# Side-chain swaps in a minibinder for carbonic anhydrase

The target is carbonic anhydrase.

Target sequence: MQIGCSDSRVPANQLIQLGPGEVFVHRNIANVVSHTDLNCLSVVQYAVEVLKVEHIIVCGHYNCGGVSASLHNHQYGLIDTWLMNIKDVYRRHKAEFESITDNNARERKLVELNVHNSVNNVCHTTIVQNAWKRGQQLAVHGWAYDLETG

Starting binder sequence: QRRRARQKLAFYYITPDGRRERAKTAEEAAEEIRKSGNPKINLYFSYEPSDDDDDDDDDEEDERLMREYLELLDEARRRQ

Predicted structure:
Amino acid sequence: MQIGCSDSRVPANQLIQLGPGEVFVHRNIANVVSHTDLNCLSVVQYAVEVLKVEHIIVCGHYNCGGVSASLHNHQYGLIDTWLMNIKDVYRRHKAEFESITDNNARERKLVELNVHNSVNNVCHTTIVQNAWKRGQQLAVHGWAYDLETG
Amino acid sequence: QRRRARQKLAFYYITPDGRRERAKTAEEAAEEIRKSGNPKINLYFSYEPSDDDDDDDDDEEDERLMREYLELLDEARRRQ
Repeated sequence: MQIGCSDSRVPANQLIQLGPGEVFVHRNIANVVSHTDLNCLSVVQYAVEVLKVEHIIVCGHYNCGGVSASLHNHQYGLIDTWLMNIKDVYRRHKAEFESITDNNARERKLVELNVHNSVNNVCHTTIVQNAWKRGQQLAVHGWAYDLETG
Repeated sequence: QRRRARQKLAFYYITPDGRRERAKTAEEAAEEIRKSGNPKINLYFSYEPSDDDDDDDDDEEDERLMREYLELLDEARRRQ
């Protein structure tokens, strides 16, 4: 299973070289896993309990528009509430940003911390916890990659 | 039997022939990403089940290890 950004243009199976049919995909703005997002969590439950996937991949990318927007106080409208999930990650790690003055470096770090936060949220679900307690072979991965060419 | 599943943070890299390999340390993972010259994946970590009783600890240790790993990745990408 892949949890990726809606802006991502690279299929996960090309990144990890998994076989066909091993990639079950959910996409949202900035690859966020929220504990109240039943759409995302229903996909996780189906992948783990029905499909019995061995891998869940939270896949972020650098130059993510949602992450970049979360470092600024500009208002965009409805998406502002969604971006608060990423702003919460920033606030939790604020001390780690105090020595970083370069805006590109700040954005790259938040991309990485946001991936880690989403992975942690997947791992702490009762879906994944119960799978591990019953001995199911399941790993939860965090990736970030550079789209490079645009 | 424990109520909460134990999990272990692991760092990985992709070999030149396309296989994933588990790094022994965050430093090894960051260095292998640096040495690849053209990494499509610039961050790779996993949480996996662990039977180790020493894994009673803890999200705080995992947060510290992740912070160290991200700093090492940033240094590796800057080449300086």

Every structure and outcome here is computed from models of the binding interface, not measured.

## 1. Isoleucine in place of Met66

Q: Is this mutant a stronger binder, a weaker binder, or unchanged?

A: Stronger, by prediction. Both side chains rest against the target's His116 from the binder's second helix. Isoleucine is less flexible and may hold that contact at a lower cost in lost motion. Elsewhere, binder Arg4 settles against target His124, while binder Arg67 loses its salt bridge to target Glu96. This mutant becomes the parent sequence, the best so far and the basis for comparison.

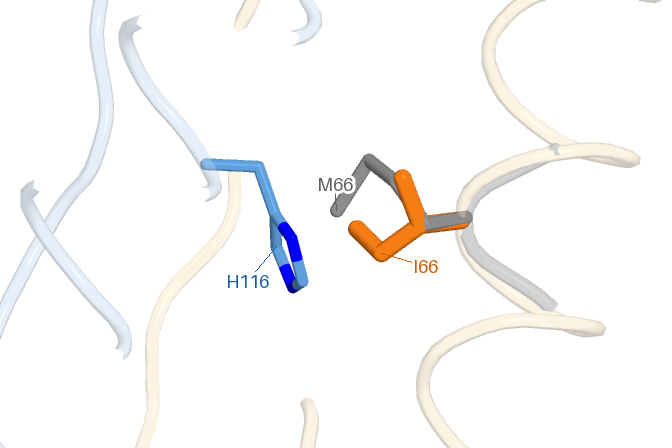
Isoleucine (orange) replaces Met66 (gray) near target His116 (blue). The close-ups each come from a single predicted structure, whose polar contacts are dashed; the text goes by what most predictions agree on, which may be fewer bonds.

## 2. Proline in place of Asn42

Q: Is this mutant worth pursuing for binding?

A: Yes, it is predicted to bind better. In this binder loop, asparagine touches target Tyr62 and makes a backbone hydrogen bond with target Ala144. Proline loses the bond but keeps Tyr62 and adds target Asp146, while binder Asn38 reaches target Thr149. The ring may stiffen the loop in a useful shape. Pro42 joins the parent sequence.

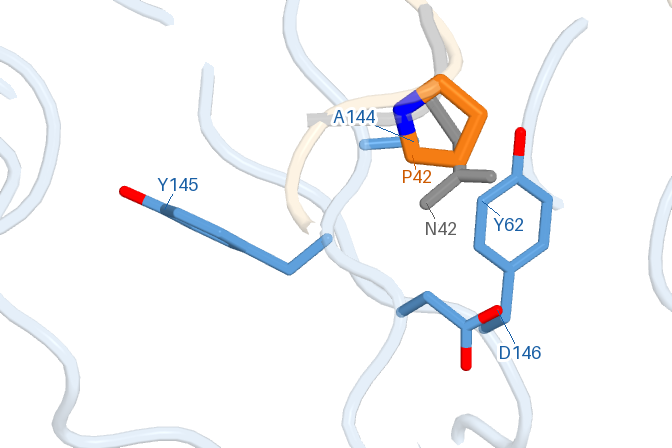
Proline replaces Asn42, with target Tyr62, Ala144, Tyr145 and Asp146.

## 3. Arginine in place of Glu71

Q: Would you call the result a stronger or weaker binder?

A: Neither; predicted binding is comparable. Glu71, in the second helix, has no lasting target contact, and arginine only grazes target Lys109. The position seems too peripheral for a charge reversal to matter. The parent sequence stands.

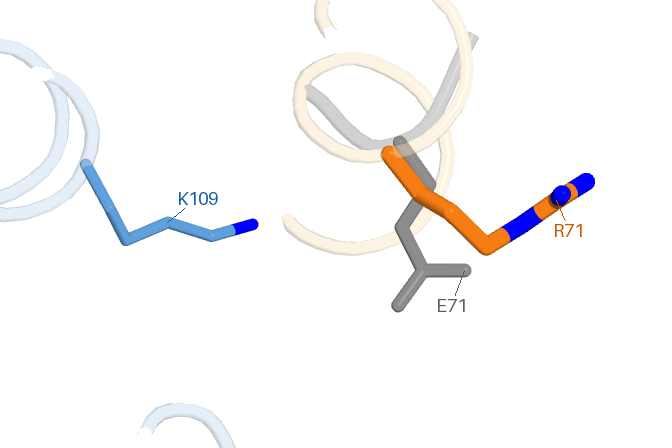
Arginine replaces Glu71 near target Lys109.

## 4. Valine in place of Ile41

Q: What happens to binding when the binder carries this swap?

A: It is predicted to deteriorate. Isoleucine reaches from the loop to the target's Leu15 and Trp143. Valine, one carbon smaller, holds neither, suggesting that this hydrophobic patch needs the extra reach. Binder Lys40 also loses its backbone hydrogen bond with target Asp146, and the Arg67 salt bridge returns without rescuing the mutant. Ile41 stays.

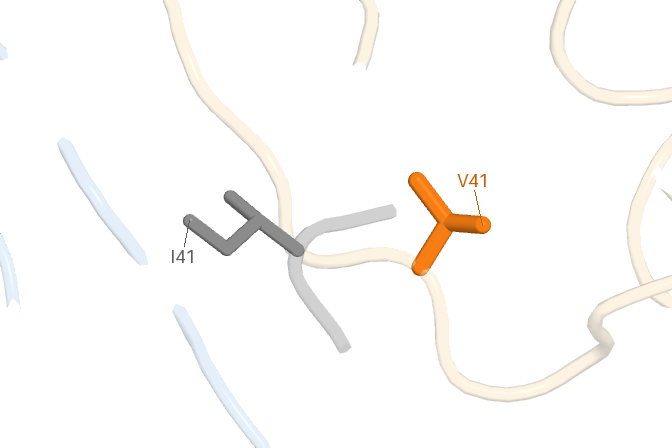
Valine replaces Ile41, with the old binder overlaid on the new pose.

## 5. Isoleucine in place of Leu70

Q: Would this swap disrupt binding?

A: No, it is expected to enhance it. Both isomers sit in the second helix against target Glu112 and Leu113. Binder Arg67 regains its salt bridge to target Glu96, but that bridge has not tracked the outcomes so far, so the contacts leave the gain largely unexplained. Ile70 enters the parent sequence.

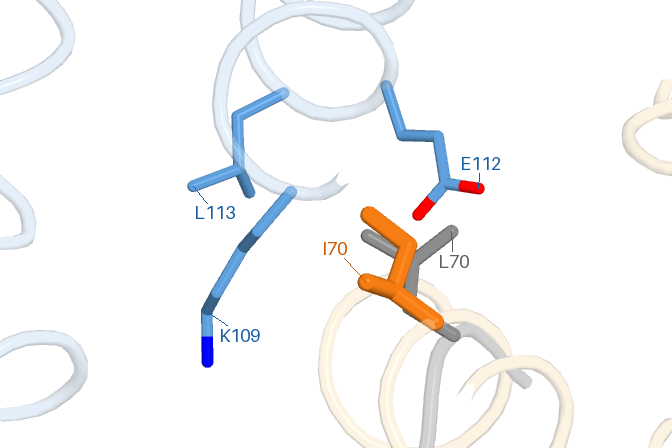
Isoleucine replaces Leu70, with target Lys109, Glu112 and Leu113.

## 6. Phenylalanine in place of Leu43

Q: Which bin fits this mutant: stronger, weaker, or no change?

A: Weaker, in the model. From the binder's third strand, both residues contact target Glu112, Val115 and Ala144, with a backbone hydrogen bond to Ala144. Binder Tyr44 gains a hydrogen bond to target His141, but the neighboring loop loses its links to target Asp146 and Thr149. The larger ring may nudge that loop out of place. Leucine is retained.

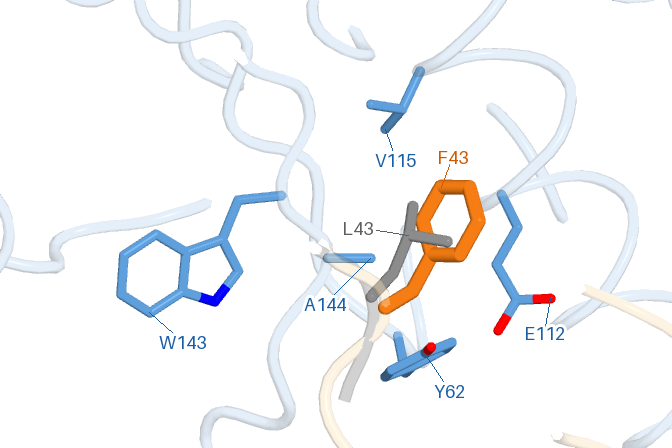
Phenylalanine replaces Leu43, with target Tyr62, Glu112, Val115, Trp143 and Ala144.

## 7. Arginine in place of Lys40

Q: Does this mutant merit pursuing?

A: Not for binding, which is predicted to be unchanged. This loop residue hydrogen-bonds backbone to backbone with target Asp146, and arginine does so just as lysine does. The parent sequence keeps Lys40.

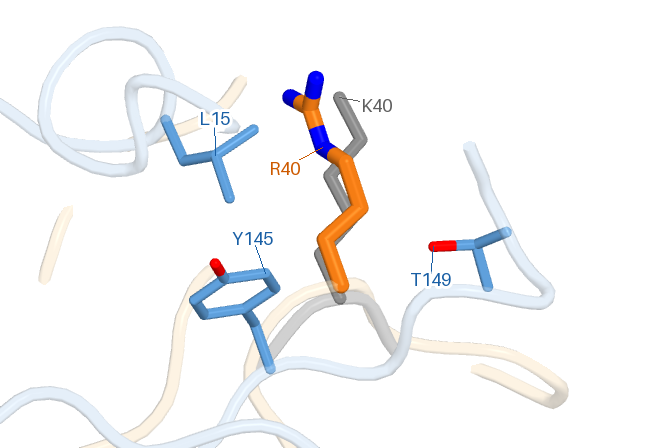
Arginine replaces Lys40, with target Leu15, Tyr145 and Thr149.

## 8. Arginine in place of Glu71, alongside Ile70

Q: Now that the parent sequence carries Ile70, does this swap make a stronger or weaker binder?

A: Neither, according to the prediction. Position 71 has no stable target contact with either residue. Binder Glu63 gains a salt bridge to target Arg92 and touches target His93, with no evident benefit. Glu71 remains.

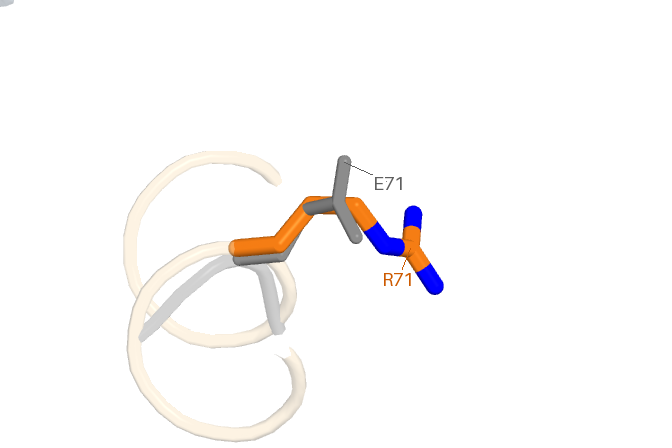
Arginine replaces Glu71, with no target residue close enough to draw.

## 9. Aspartate in place of Ile66

Q: How does binding respond to this swap?

A: Predicted binding falls sharply. Isoleucine lies against target His116, whereas aspartate only brushes it and His93. Binder Leu43 also loses target Val115. Since methionine and isoleucine both fare better, the site probably wants nonpolar bulk rather than a short, charged group that prefers water. Ile66 stays.

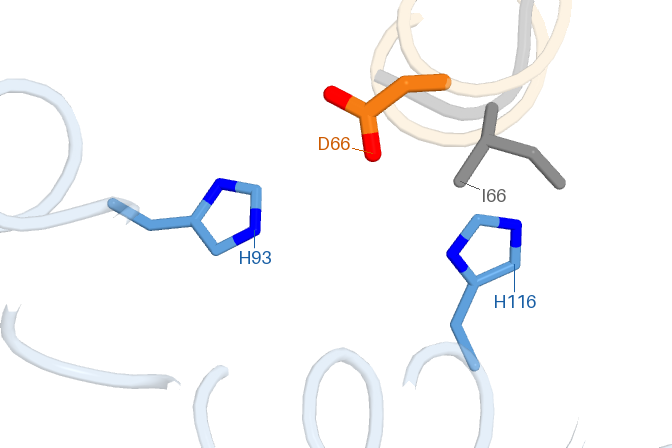
Aspartate replaces Ile66 near target His93 and His116, with the old binder overlaid on the new pose.

## 10. Valine in place of Tyr47

Q: Does this swap disrupt binding?

A: Yes, severely, in the prediction. From the third strand, tyrosine hydrogen-bonds to target His116 and nestles against His116, Val119 and Cys123. Valine keeps Cys123 and the backbone bond with target Val140, and picks up target Trp132, but loses His116 and Val119. Tyrosine's reach and hydroxyl may both matter; this swap cannot separate them. Tyr47 is kept.

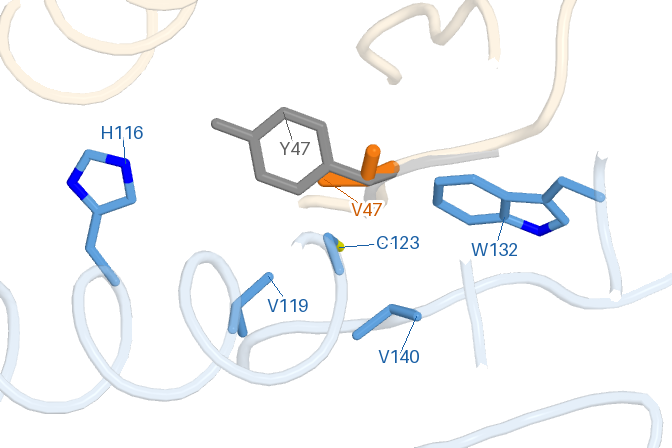
Valine replaces Tyr47, with target His116, Val119, Cys123, Trp132 and Val140.

## 11. Histidine in place of Leu43

Q: Stronger binder, weaker binder, or no change?

A: Much weaker, as modelled. Histidine keeps target Ala144 and hydrogen-bonds to target Tyr62, but abandons leucine's contacts with Glu112 and Val115. As with phenylalanine, the binder loop loses target Asp146 and Thr149, and here Ile41 loses target Leu15 too. A ring seems to fit poorly, and a polar one worse still. Leu43 remains.

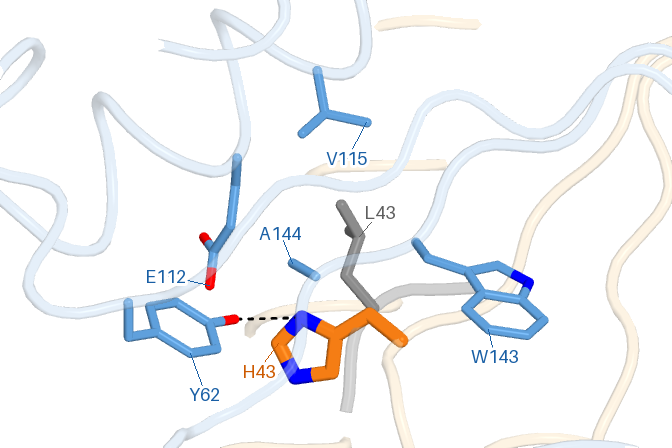
Histidine replaces Leu43, with target Tyr62, Glu112, Val115, Trp143 and Ala144.

## 12. Methionine in place of Gln7

Q: Is this swap worth taking forward?

A: Not for binding, where no real change is predicted. Glutamine, in the binder's first strand, leans on target Trp132. Methionine does too and adds target Cys123, but the extra nonpolar contact apparently contributes little. Gln7 stays.

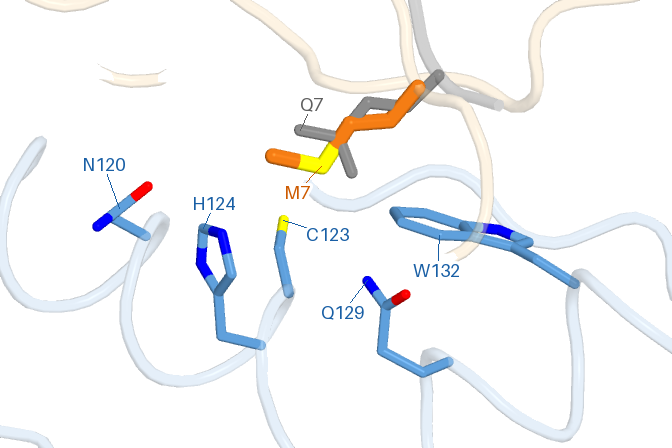
Methionine replaces Gln7, with target Asn120, Cys123, His124, Gln129 and Trp132.

## 13. Serine in place of Tyr44

Q: Would this mutant bind more strongly or more weakly?

A: Neither; computed binding is similar. Tyrosine lies against target Trp143, while serine only skims it and Gly142. Binder Ser46 also loses its hydrogen bond to target His141. Strand side chains alternate in direction, and the face bearing 44 and 46 appears to matter less. The parent sequence keeps Tyr44.

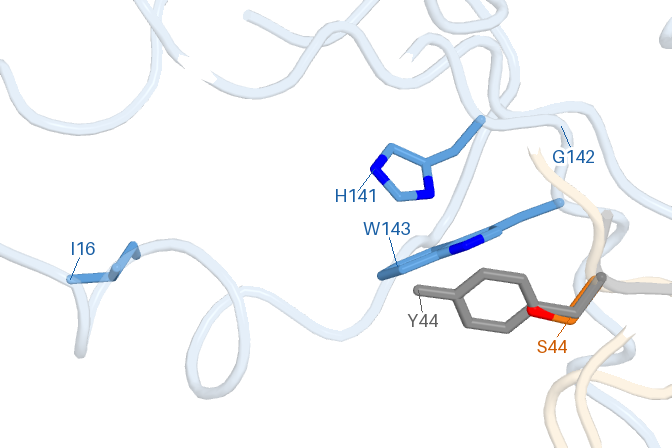
Serine replaces Tyr44, with target Ile16, His141, Gly142 and Trp143.

## 14. Methionine in place of Phe45

Q: What does this swap do to binding?

A: Binding is expected to stay level. From the third strand, phenylalanine contacts target Val115, His116, Val119 and Gly142. Methionine loses the valines but keeps His116 and Gly142, including the backbone bond to the latter. A flexible nonpolar chain apparently fills enough of the space. Phe45 is retained.

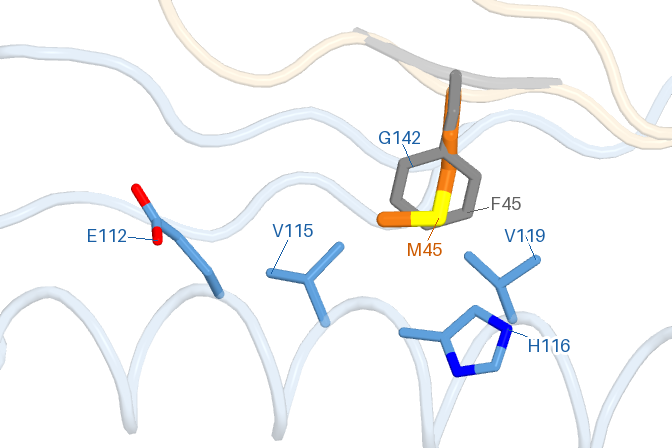
Methionine replaces Phe45, with target Glu112, Val115, His116, Val119 and Gly142.

## 15. Glutamine in place of Arg3

Q: Would binding be disrupted in this mutant?

A: No, it looks undisturbed in the model. Either residue in this N-terminal loop makes a backbone hydrogen bond to target Lys133, so the positive charge seems dispensable. The parent sequence is unchanged.

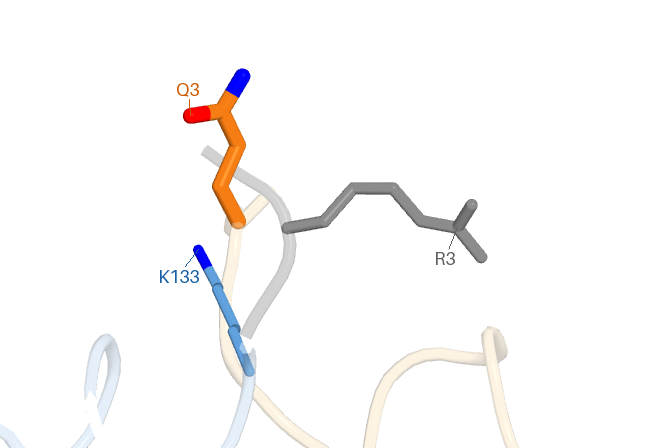
Glutamine replaces Arg3 near target Lys133.

## 16. Tryptophan in place of Phe45

Q: Does this mutant sort as stronger, weaker, or unchanged?

A: Far weaker, by prediction. The model finds no reliable bound arrangement, so tryptophan's contacts cannot be interpreted. Given that phenylalanine and methionine both fit, the double ring may be too large for the space by target Val115, His116, Val119 and Gly142. Phe45 stays.

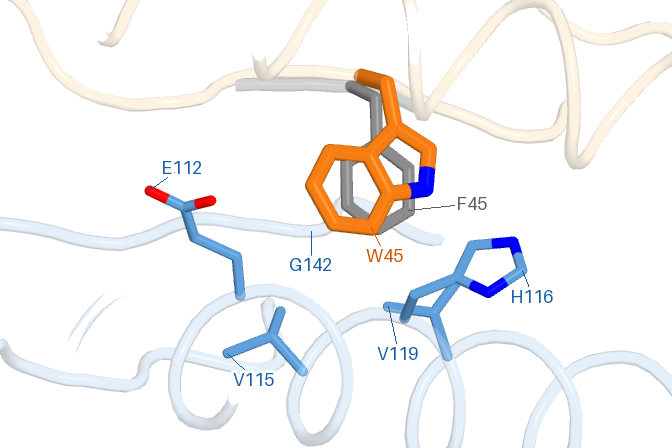
Tryptophan replaces Phe45, with target Glu112, Val115, His116, Val119 and Gly142.

## What this target wants

The best design is mutant 5, carrying Pro42, Ile66 and Ile70. It is predicted to bind far better than the starting binder, with a confidently modelled interface.

Final binder sequence: QRRRARQKLAFYYITPDGRRERAKTAEEAAEEIRKSGNPKIPLYFSYEPSDDDDDDDDDEEDERLIREYIELLDEARRRQ

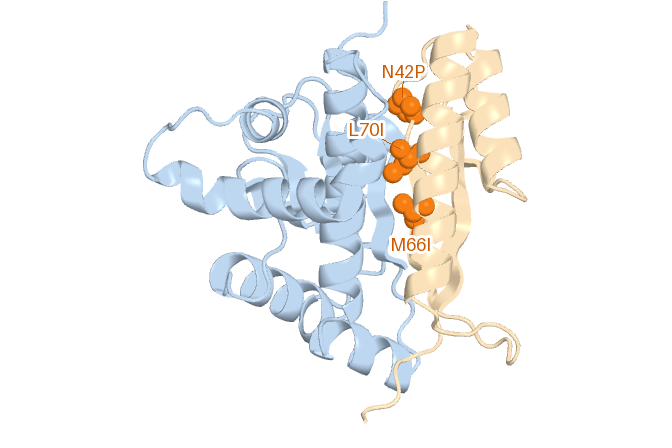
The final complex, with the target pale blue, the binder pale orange and the changed side chains as orange spheres.

The predictions favor a binder strand whose Leu43, Phe45 and Tyr47 pair backbones with target Ala144, Gly142 and Val140, while their side chains meet the target helix bearing Val115, His116 and Val119. They prefer leucine at 43, phenylalanine or methionine at 45, and tyrosine at 47.

In the adjoining loop, they favor Ile41 against target Leu15 and Trp143, followed by a rigid Pro42. In the binder's second helix, they favor isoleucine at 66, against target His116, and at 70, against target Glu112 and Leu113. Binder positions 3, 7, 40, 44 and 71 tolerate the swaps tried, without gain.

The models argue against valine at 41 or 47, phenylalanine or histidine at 43, tryptophan at 45 and aspartate at 66. Overall, they favor side chains sized to fit these mostly nonpolar sites, and a new hydrogen bond elsewhere does not appear to make up for a poor fit.